# Substitutions in a minibinder for phosphinothricin N-acetyltransferase

A proline in a proline-rich loop near the C-terminus marks the site examined here on phosphinothricin N-acetyltransferase, a bacterial enzyme. All structures and outcomes described are model predictions rather than experimental results.

Target sequence: METEKQFTVRMAEEKDAEALLSIYSYYVKHTAVSFDYEVPSLLEFTEKMRDIKKRYPYLVVEESGEVRGYAYAAVFKERVAYDWSVETTIYLNPDYKGRGYGKALYEKLEELLRKQNIQNMNACIACIDVEDEYLTNDSPRFHHHMGFQMVGKFHKSGCKFGRWYDMIWMEKIIGDHREPPFPVCPVTEI

Starting binder: LLNVPMDTLKQQYNAMYLLAKIIAEELTGEEREEGVRKLQQMTYAYRKAKTDEERKAAFERILGE

Co-folded model of the target and the binder:
């Protein structure tokens, strides 16, 4: 028996929105990890969470009664032909990295997505050849560690802090792509 | 065509699941093509209908063609 976990992963609730927005706000204000220029309002953040939760997992990791990070899946492309693909998102409290939170969040996320019959996980990730004060290559390395592979790069496609950043897409195939596919089950019905 | 309940979101999912299974395991040629067309229409309605009642009505129309 390995060391017992000191944290839990659970479905996000609307009361978590303030804590999650606080985490996201750091990345908006201080990093190129998010390309948002403005921190969304609590109402906007909560409405987005509510919409995602209608169909997809929205998870938080909690330790000592504090939310330390979150991850979710959302629509990859609006056309229903893309129903079996999702875009995944993950943010950790910057003061609590290196604690196994990211791995735990993504493992639970994948478990639920497999039960939903999702076939593809896609991540959109800011990157740069030479790290700077706003962006490291931690996210591409983390996704690679989780079994994602890079499928493409758009060069200097986003601008923030007066600097140009690349965008990569990484993917993880989690299904067998049978023909025809079984339908995607909303997370509320698995 | 399918005589299954379709009143709830779960039942609507189950109807599509059953149709996908029938297509894969039992249908060939023109019957398979028709089944796939119906499943595509149901997939669209499943995602785009705003209520369980609207989705059920769409499923019944598609399956009754």
């Amino acid at each position: 028996m390995e060391t017992e976990k000191q944290f839990t992963v659970r479905m996000a609730e609307e009361k978590d929105a303030e804590a999650l927005l606080s985490i996201y706000s750091y990345y908006v204000k201080h990093t190129a990890v998010s390309f948002d220029y403005e921190v969304p309002s609590l109402l906007e953040f909560t409405e987005k969470m509510r919409d995602i939760k209608k169909r997809y997992p929205y998870l938080v990791v909690e330790e000592s009664g504090e939310v330390r990070g979150y991850a979710y899946a959302a629509v990859f492309k609006e056309r229903v032909a893309y129903d079996w693909s999702v875009e995944t998102t993950i943010y950790l409290n910057p003061d609590y990295k290196g604690r196994g939170y990211g791995k735990a969040l993504y493992e639970k996320l994948e478990e639920l997505l497999r039960k939903q019959n999702i076939q593809n996980m896609n991540a959109c990730i800011a990157c740069i050849d030479v790290e700077d004060e706003y962006l490291t290559n931690d996210s591409p390395r983390f996704h690679h560690h989780m079994g994602f592979q890079m499928v493409g790069k758009f060069h200097k496609s986003g601008c923030k802090f007066g600097r140009w950043y690349d965008m990569i897409w990484m993917e993880k195939i989690i299904g067998d792509h049978r023909e025809p596919p079984f339908p995607v089950c909303p997370v509320t019905e698995i | 065509l399918l005589n299954v309940p379709m009143d709830t979101l779960k039942q609507q999912y189950n109807a599509m699941y059953l149709l996908a299974k029938i297509i894969a395991e039992e249908l060939t040629g023109e019957e398979r093509e028709e089944g796939v067309r119906k499943l595509q229409q149901m997939t669209y309605a499943y995602r785009k209908a705003k209520t369980d009642e609207e989705r059920k009505a769409a499923f019944e129309r598609i399956l009754g063609e």

Each design alters the best binder so far, called the parent sequence. The binder has 65 residues, so higher numbers always belong to the target.

## Tyr13Glu and Tyr46Phe

The design with Tyr13Glu in helix 1 and Tyr46Phe in helix 2 is predicted to lower affinity. Neither it nor the starting binder can be placed reliably on the target, so contacts cannot explain the result. Both substitutions are dropped.

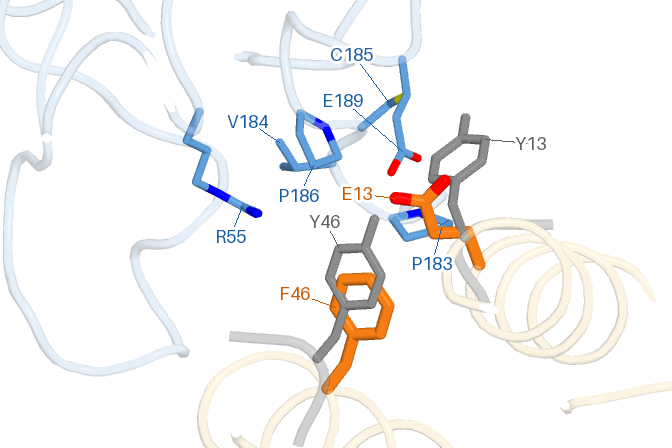
Tyr13Glu and Tyr46Phe, with old side chains in gray, new ones in orange, and target residues including Pro183, Pro186 and Glu189 in blue. Here and below, any dashes link polar atoms that lie close in one sampled model; the text counts only contacts that most of the models share.

## Arg47Trp

The binder carrying Arg47Trp in helix 2 is expected to underperform the parent sequence. A bulky aromatic ring replaces a positive charge, but the binding geometry remains too uncertain to interpret. Arg47 stays.

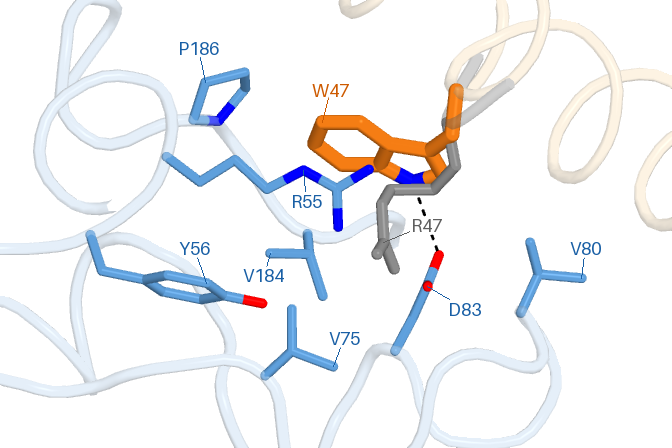
Arg47Trp, with target residues including Arg55, Val80 and Asp83.

## Thr43Tyr

In the model, Thr43Tyr appears to leave the binder far better at binding the target. With threonine at this helix 2 position, the binder has no reliable placement. Tyrosine lies against target Val80, Asp83, Trp84 and Pro183 and hydrogen-bonds to Asp83. Its large ring and polar tip probably anchor the binder by bridging two loops. This design becomes the parent sequence.

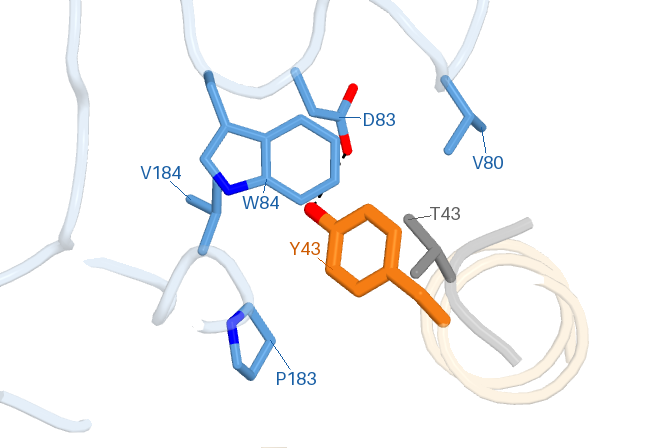
Thr43Tyr, with target Val80, Asp83, Trp84, Pro183 and Val184.

## Ala24Gly

Ala24Gly in helix 1 is predicted to enhance affinity. Alanine and glycine alike only graze target Arg178, Glu179 and Pro180, but the backbone of binder Ala20 gains a hydrogen bond to Arg178. Removing the methyl group may let the loop settle closer. Gly24 is carried forward.

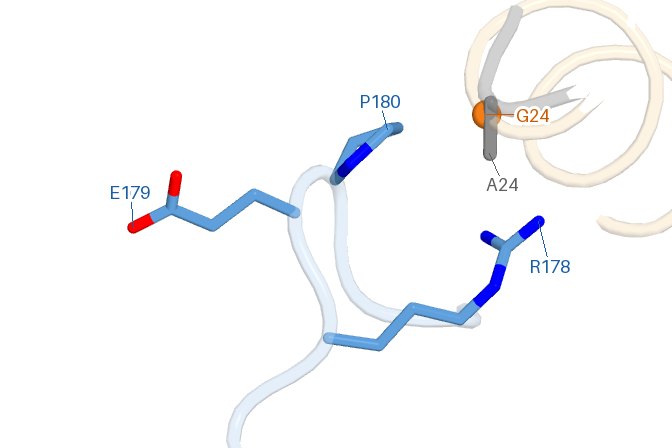
Ala24Gly, with target Arg178, Glu179 and Pro180.

## Tyr13Arg and Tyr17His

With Tyr13Arg and Tyr17His in helix 1, the binder is expected to bind less well than the parent sequence. Binder Tyr13 rests along target Pro183 to Cys185 and hydrogen-bonds to Asn117 and the Pro183 backbone. Arginine loses those bonds, contacting Cys185 and Pro186 and forming a salt bridge with Glu189. Histidine keeps the contacts of Tyr17 with Phe182 and Pro183. The salt bridge may not repay the lost tyrosine fit, though neither substitution is tested alone. Both are dropped.

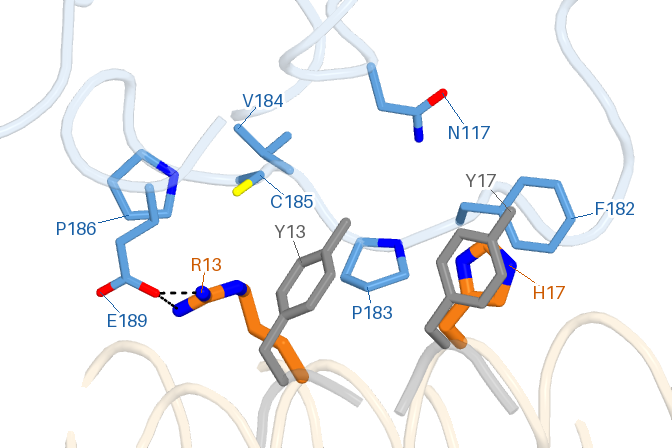
Tyr13Arg and Tyr17His, with target Asn117, Phe182 to Pro186, and Glu189.

## Glu25Asp and Arg32Leu

In the model, Glu25Asp and Arg32Leu appear to weaken binding. In helix 1, aspartate forms a salt bridge with target Arg178, which glutamate hardly contacts. In helix 2, leucine loses the hydrogen bond from binder Arg32 to the Glu179 backbone and finds no lasting contact. That loss may outweigh both the salt bridge and new contacts from binder Tyr46 to Val184 and Pro186. The parent sequence stands.

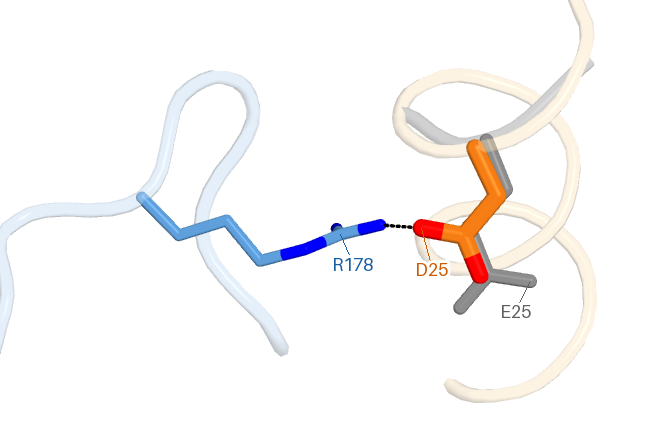
Glu25Asp, with target Arg178.

## Val36Leu and Tyr46Phe

Val36Leu and Tyr46Phe, both in helix 2, are together predicted to raise affinity. Leucine reaches target Pro180, whereas valine makes no stable contact, and phenylalanine settles against Pro186, which tyrosine only brushes. Binder Lys10 also gains a hydrogen bond to the Glu189 backbone, and Tyr43 now meets Val184. Better nonpolar coverage of the prolines is a plausible cause, but the credit cannot be divided. Both substitutions enter the parent sequence.

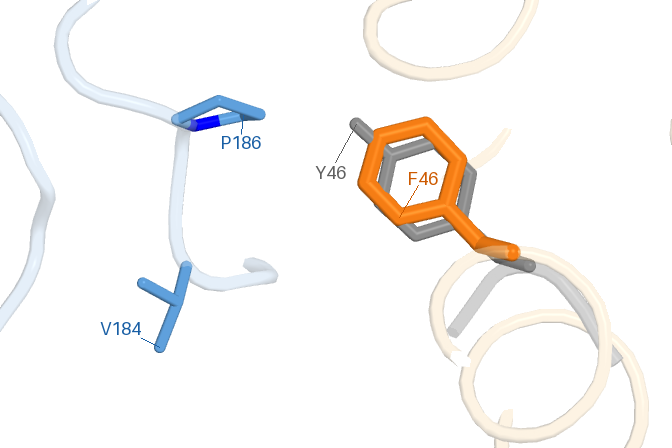
Tyr46Phe, with target Val184 and Pro186.

## Leu36Tyr

The binder carrying Leu36Tyr is expected to fall far short of the parent sequence. Tyrosine keeps the Pro180 contact and adds a hydrogen bond to the Glu179 backbone. However, binder Lys10 and Tyr13 lose their hydrogen bonds to the target backbone, suggesting that the larger ring displaces helix 1 along the loop. Leu36 stays.

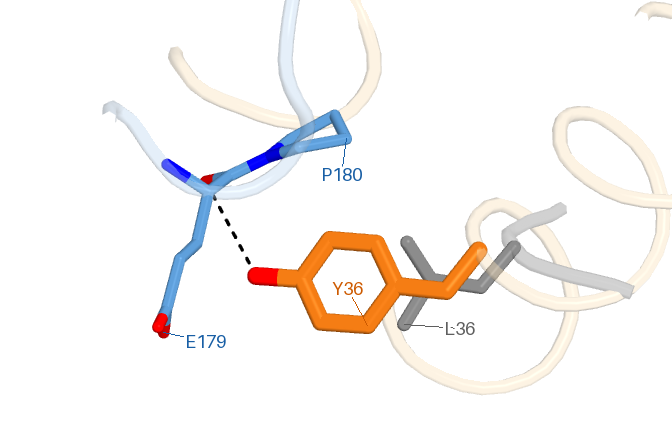
Leu36Tyr, with target Glu179 and Pro180.

## Arg32Met and Arg47Tyr

In the model, Arg32Met and Arg47Tyr in helix 2 appear to make binding far worse. In the parent sequence, Arg32 bonds to the Glu179 backbone, and Arg47 forms a salt bridge with Asp83 despite the like charge of nearby target Arg55. The new design cannot be placed reliably, so the loss of these polar links is only a possible explanation. Both arginines stay.

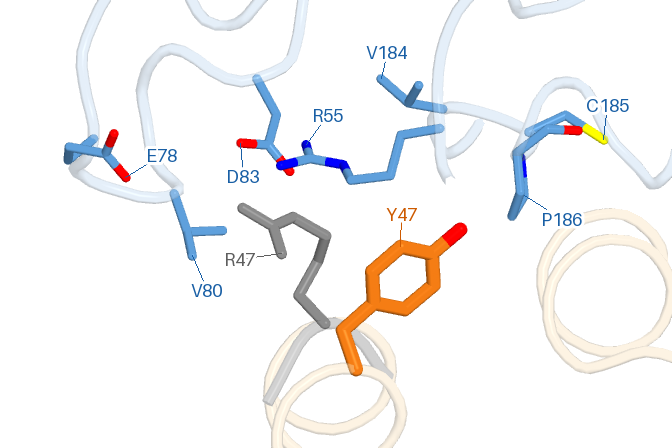
Arg47Tyr laid onto the pose of the parent sequence, with target residues including Arg55, Val80 and Asp83.

## Ile23Ala and Glu25Arg

Ile23Ala and Glu25Arg in helix 1 are predicted to lower affinity sharply. Binder Ile23 lies against Pro180, while Glu25 grazes Arg178. Alanine would shrink the nonpolar contact and arginine could repel Arg178, but the design has no dependable geometry in which to check either idea. Neither is kept.

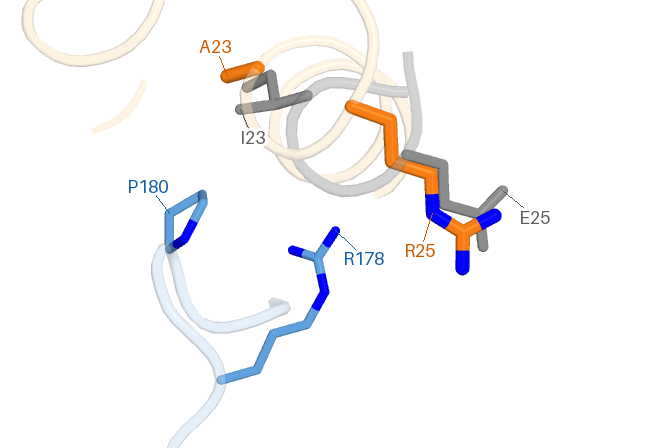
Ile23Ala and Glu25Arg, with target Arg178 and Pro180.

## Lys10Asn and Met16Glu

With Lys10Asn and Met16Glu in helix 1, the binder is expected to underperform the parent sequence by a wide margin. Binder Lys10 engages Glu189 and Met16 covers Pro183, whereas the new design has no clear placement. Asparagine may be too short, and glutamate would put a charge against a nonpolar ring. Both are dropped.

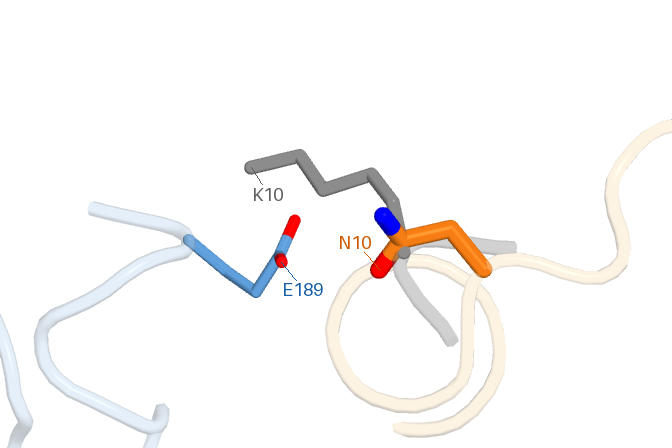
Lys10Asn laid onto the pose of the parent sequence, with target Glu189.

## Leu9Lys and Lys10Gln

In the model, Leu9Lys and Lys10Gln appear to leave binding much weaker. Both original helix 1 residues rest against target Glu189, with Lys10 bonded to its backbone. Their replacements only skim it, so moving the positive charge one position apparently fails to preserve the fit. The parent sequence is unchanged.

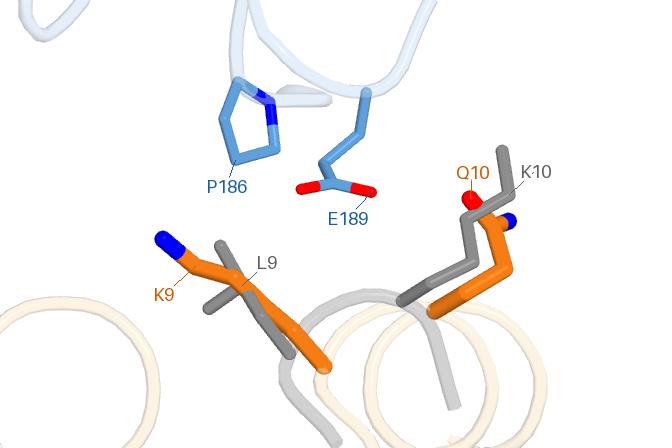
Leu9Lys and Lys10Gln, with target Pro186 and Glu189.

## Met16Phe and Lys21Gly

Met16Phe and Lys21Gly in helix 1 are predicted to reduce affinity greatly. Phenylalanine keeps the Pro183 contact, and Arg178, which binder Lys21 only brushes, gains links to the Gly21 backbone and to Glu25. However, binder Lys10 loses its bond to Glu189, Tyr13 switches its backbone partner from Pro183 to Val184, and Tyr43 leaves Val184. Added bulk or a more flexible helix could cause this shift. Neither substitution is kept.

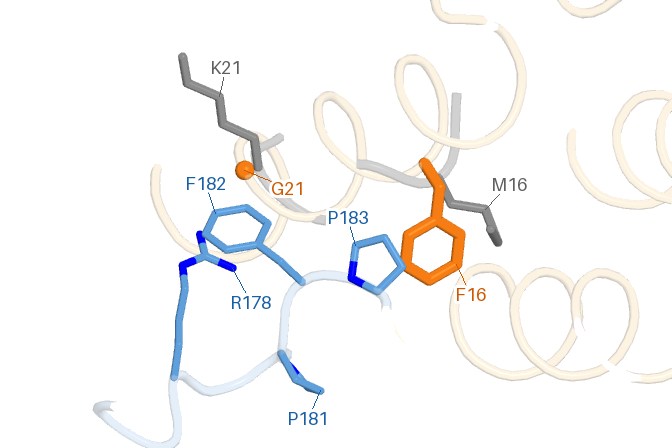
Met16Phe and Lys21Gly, with target Arg178 and Pro181 to Pro183.

## Phe46Ser

The binder carrying Phe46Ser is expected to bind far less well than the parent sequence. The small, polar serine gives up the helix 2 contact with Pro186, while binder Lys10 loses its Glu189 bond and Tyr13 leaves Val184. The ring therefore seems to steady this end of the interface. Phe46 stays.

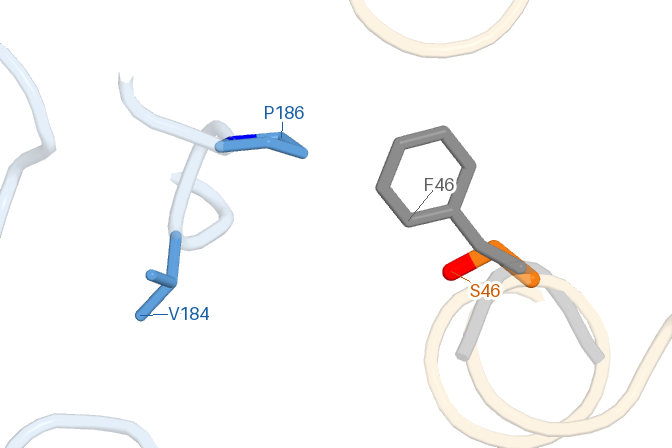
Phe46Ser, with target Val184 and Pro186.

## Tyr43Ala

In the model, Tyr43Ala appears to weaken binding severely. Alanine scarcely reaches Val80 and Asp83, losing the Asp83 hydrogen bond and the contacts with Trp84, Pro183 and Val184. Binder Tyr13 also loses its bond to Pro183. As with threonine, a small side chain seems unable to bridge the loops. Tyr43 stays.

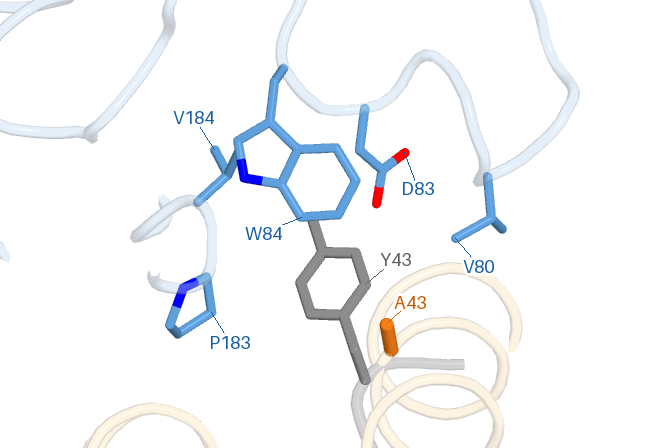
Tyr43Ala, with target Val80, Asp83, Trp84, Pro183 and Val184.

## Ala24Gly, Val36Leu, Thr43Tyr and Tyr46Phe combined

The best design carries these four substitutions. It has a confidently modelled interface and is predicted to bind far better than the starting binder.

Final sequence: LLNVPMDTLKQQYNAMYLLAKIIGEELTGEEREEGLRKLQQMYYAFRKAKTDEERKAAFERILGE

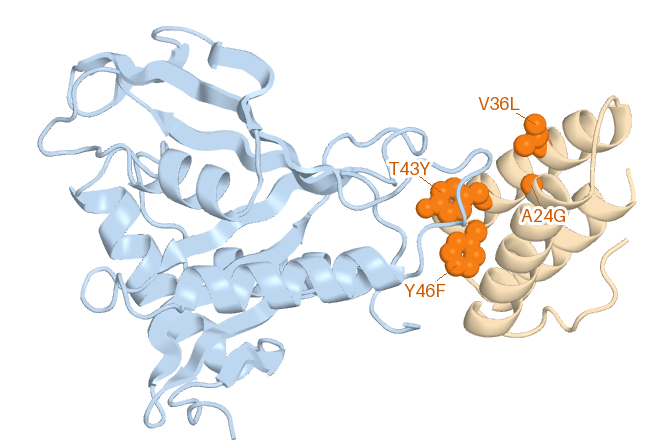
The final complex, with the target in pale blue, the binder in pale orange, and side chains that differ from the start as orange spheres.

The predictions favor a binder that covers the target's loop prolines with nonpolar side chains and hydrogen-bonds to the adjoining backbone. Single substitutions give the clearest support, pointing to tyrosine at binder position 43 between Asp83 and Pro183, phenylalanine at 46 against Pro186, a medium aliphatic residue such as leucine at 36 against Pro180, and glycine at 24.

Paired substitutions suggest, less firmly, keeping binder Tyr13 and Tyr17 as aromatic contacts, Leu9, Met16 and Ile23 as nonpolar contacts, Lys10 and Arg32 as long donors to the target backbone, and Arg47 opposite Asp83. The predictions disfavor small residues at 43 or 46, a bulky ring at 36, and new polar contacts that come at the expense of existing hydrogen bonds to the target backbone.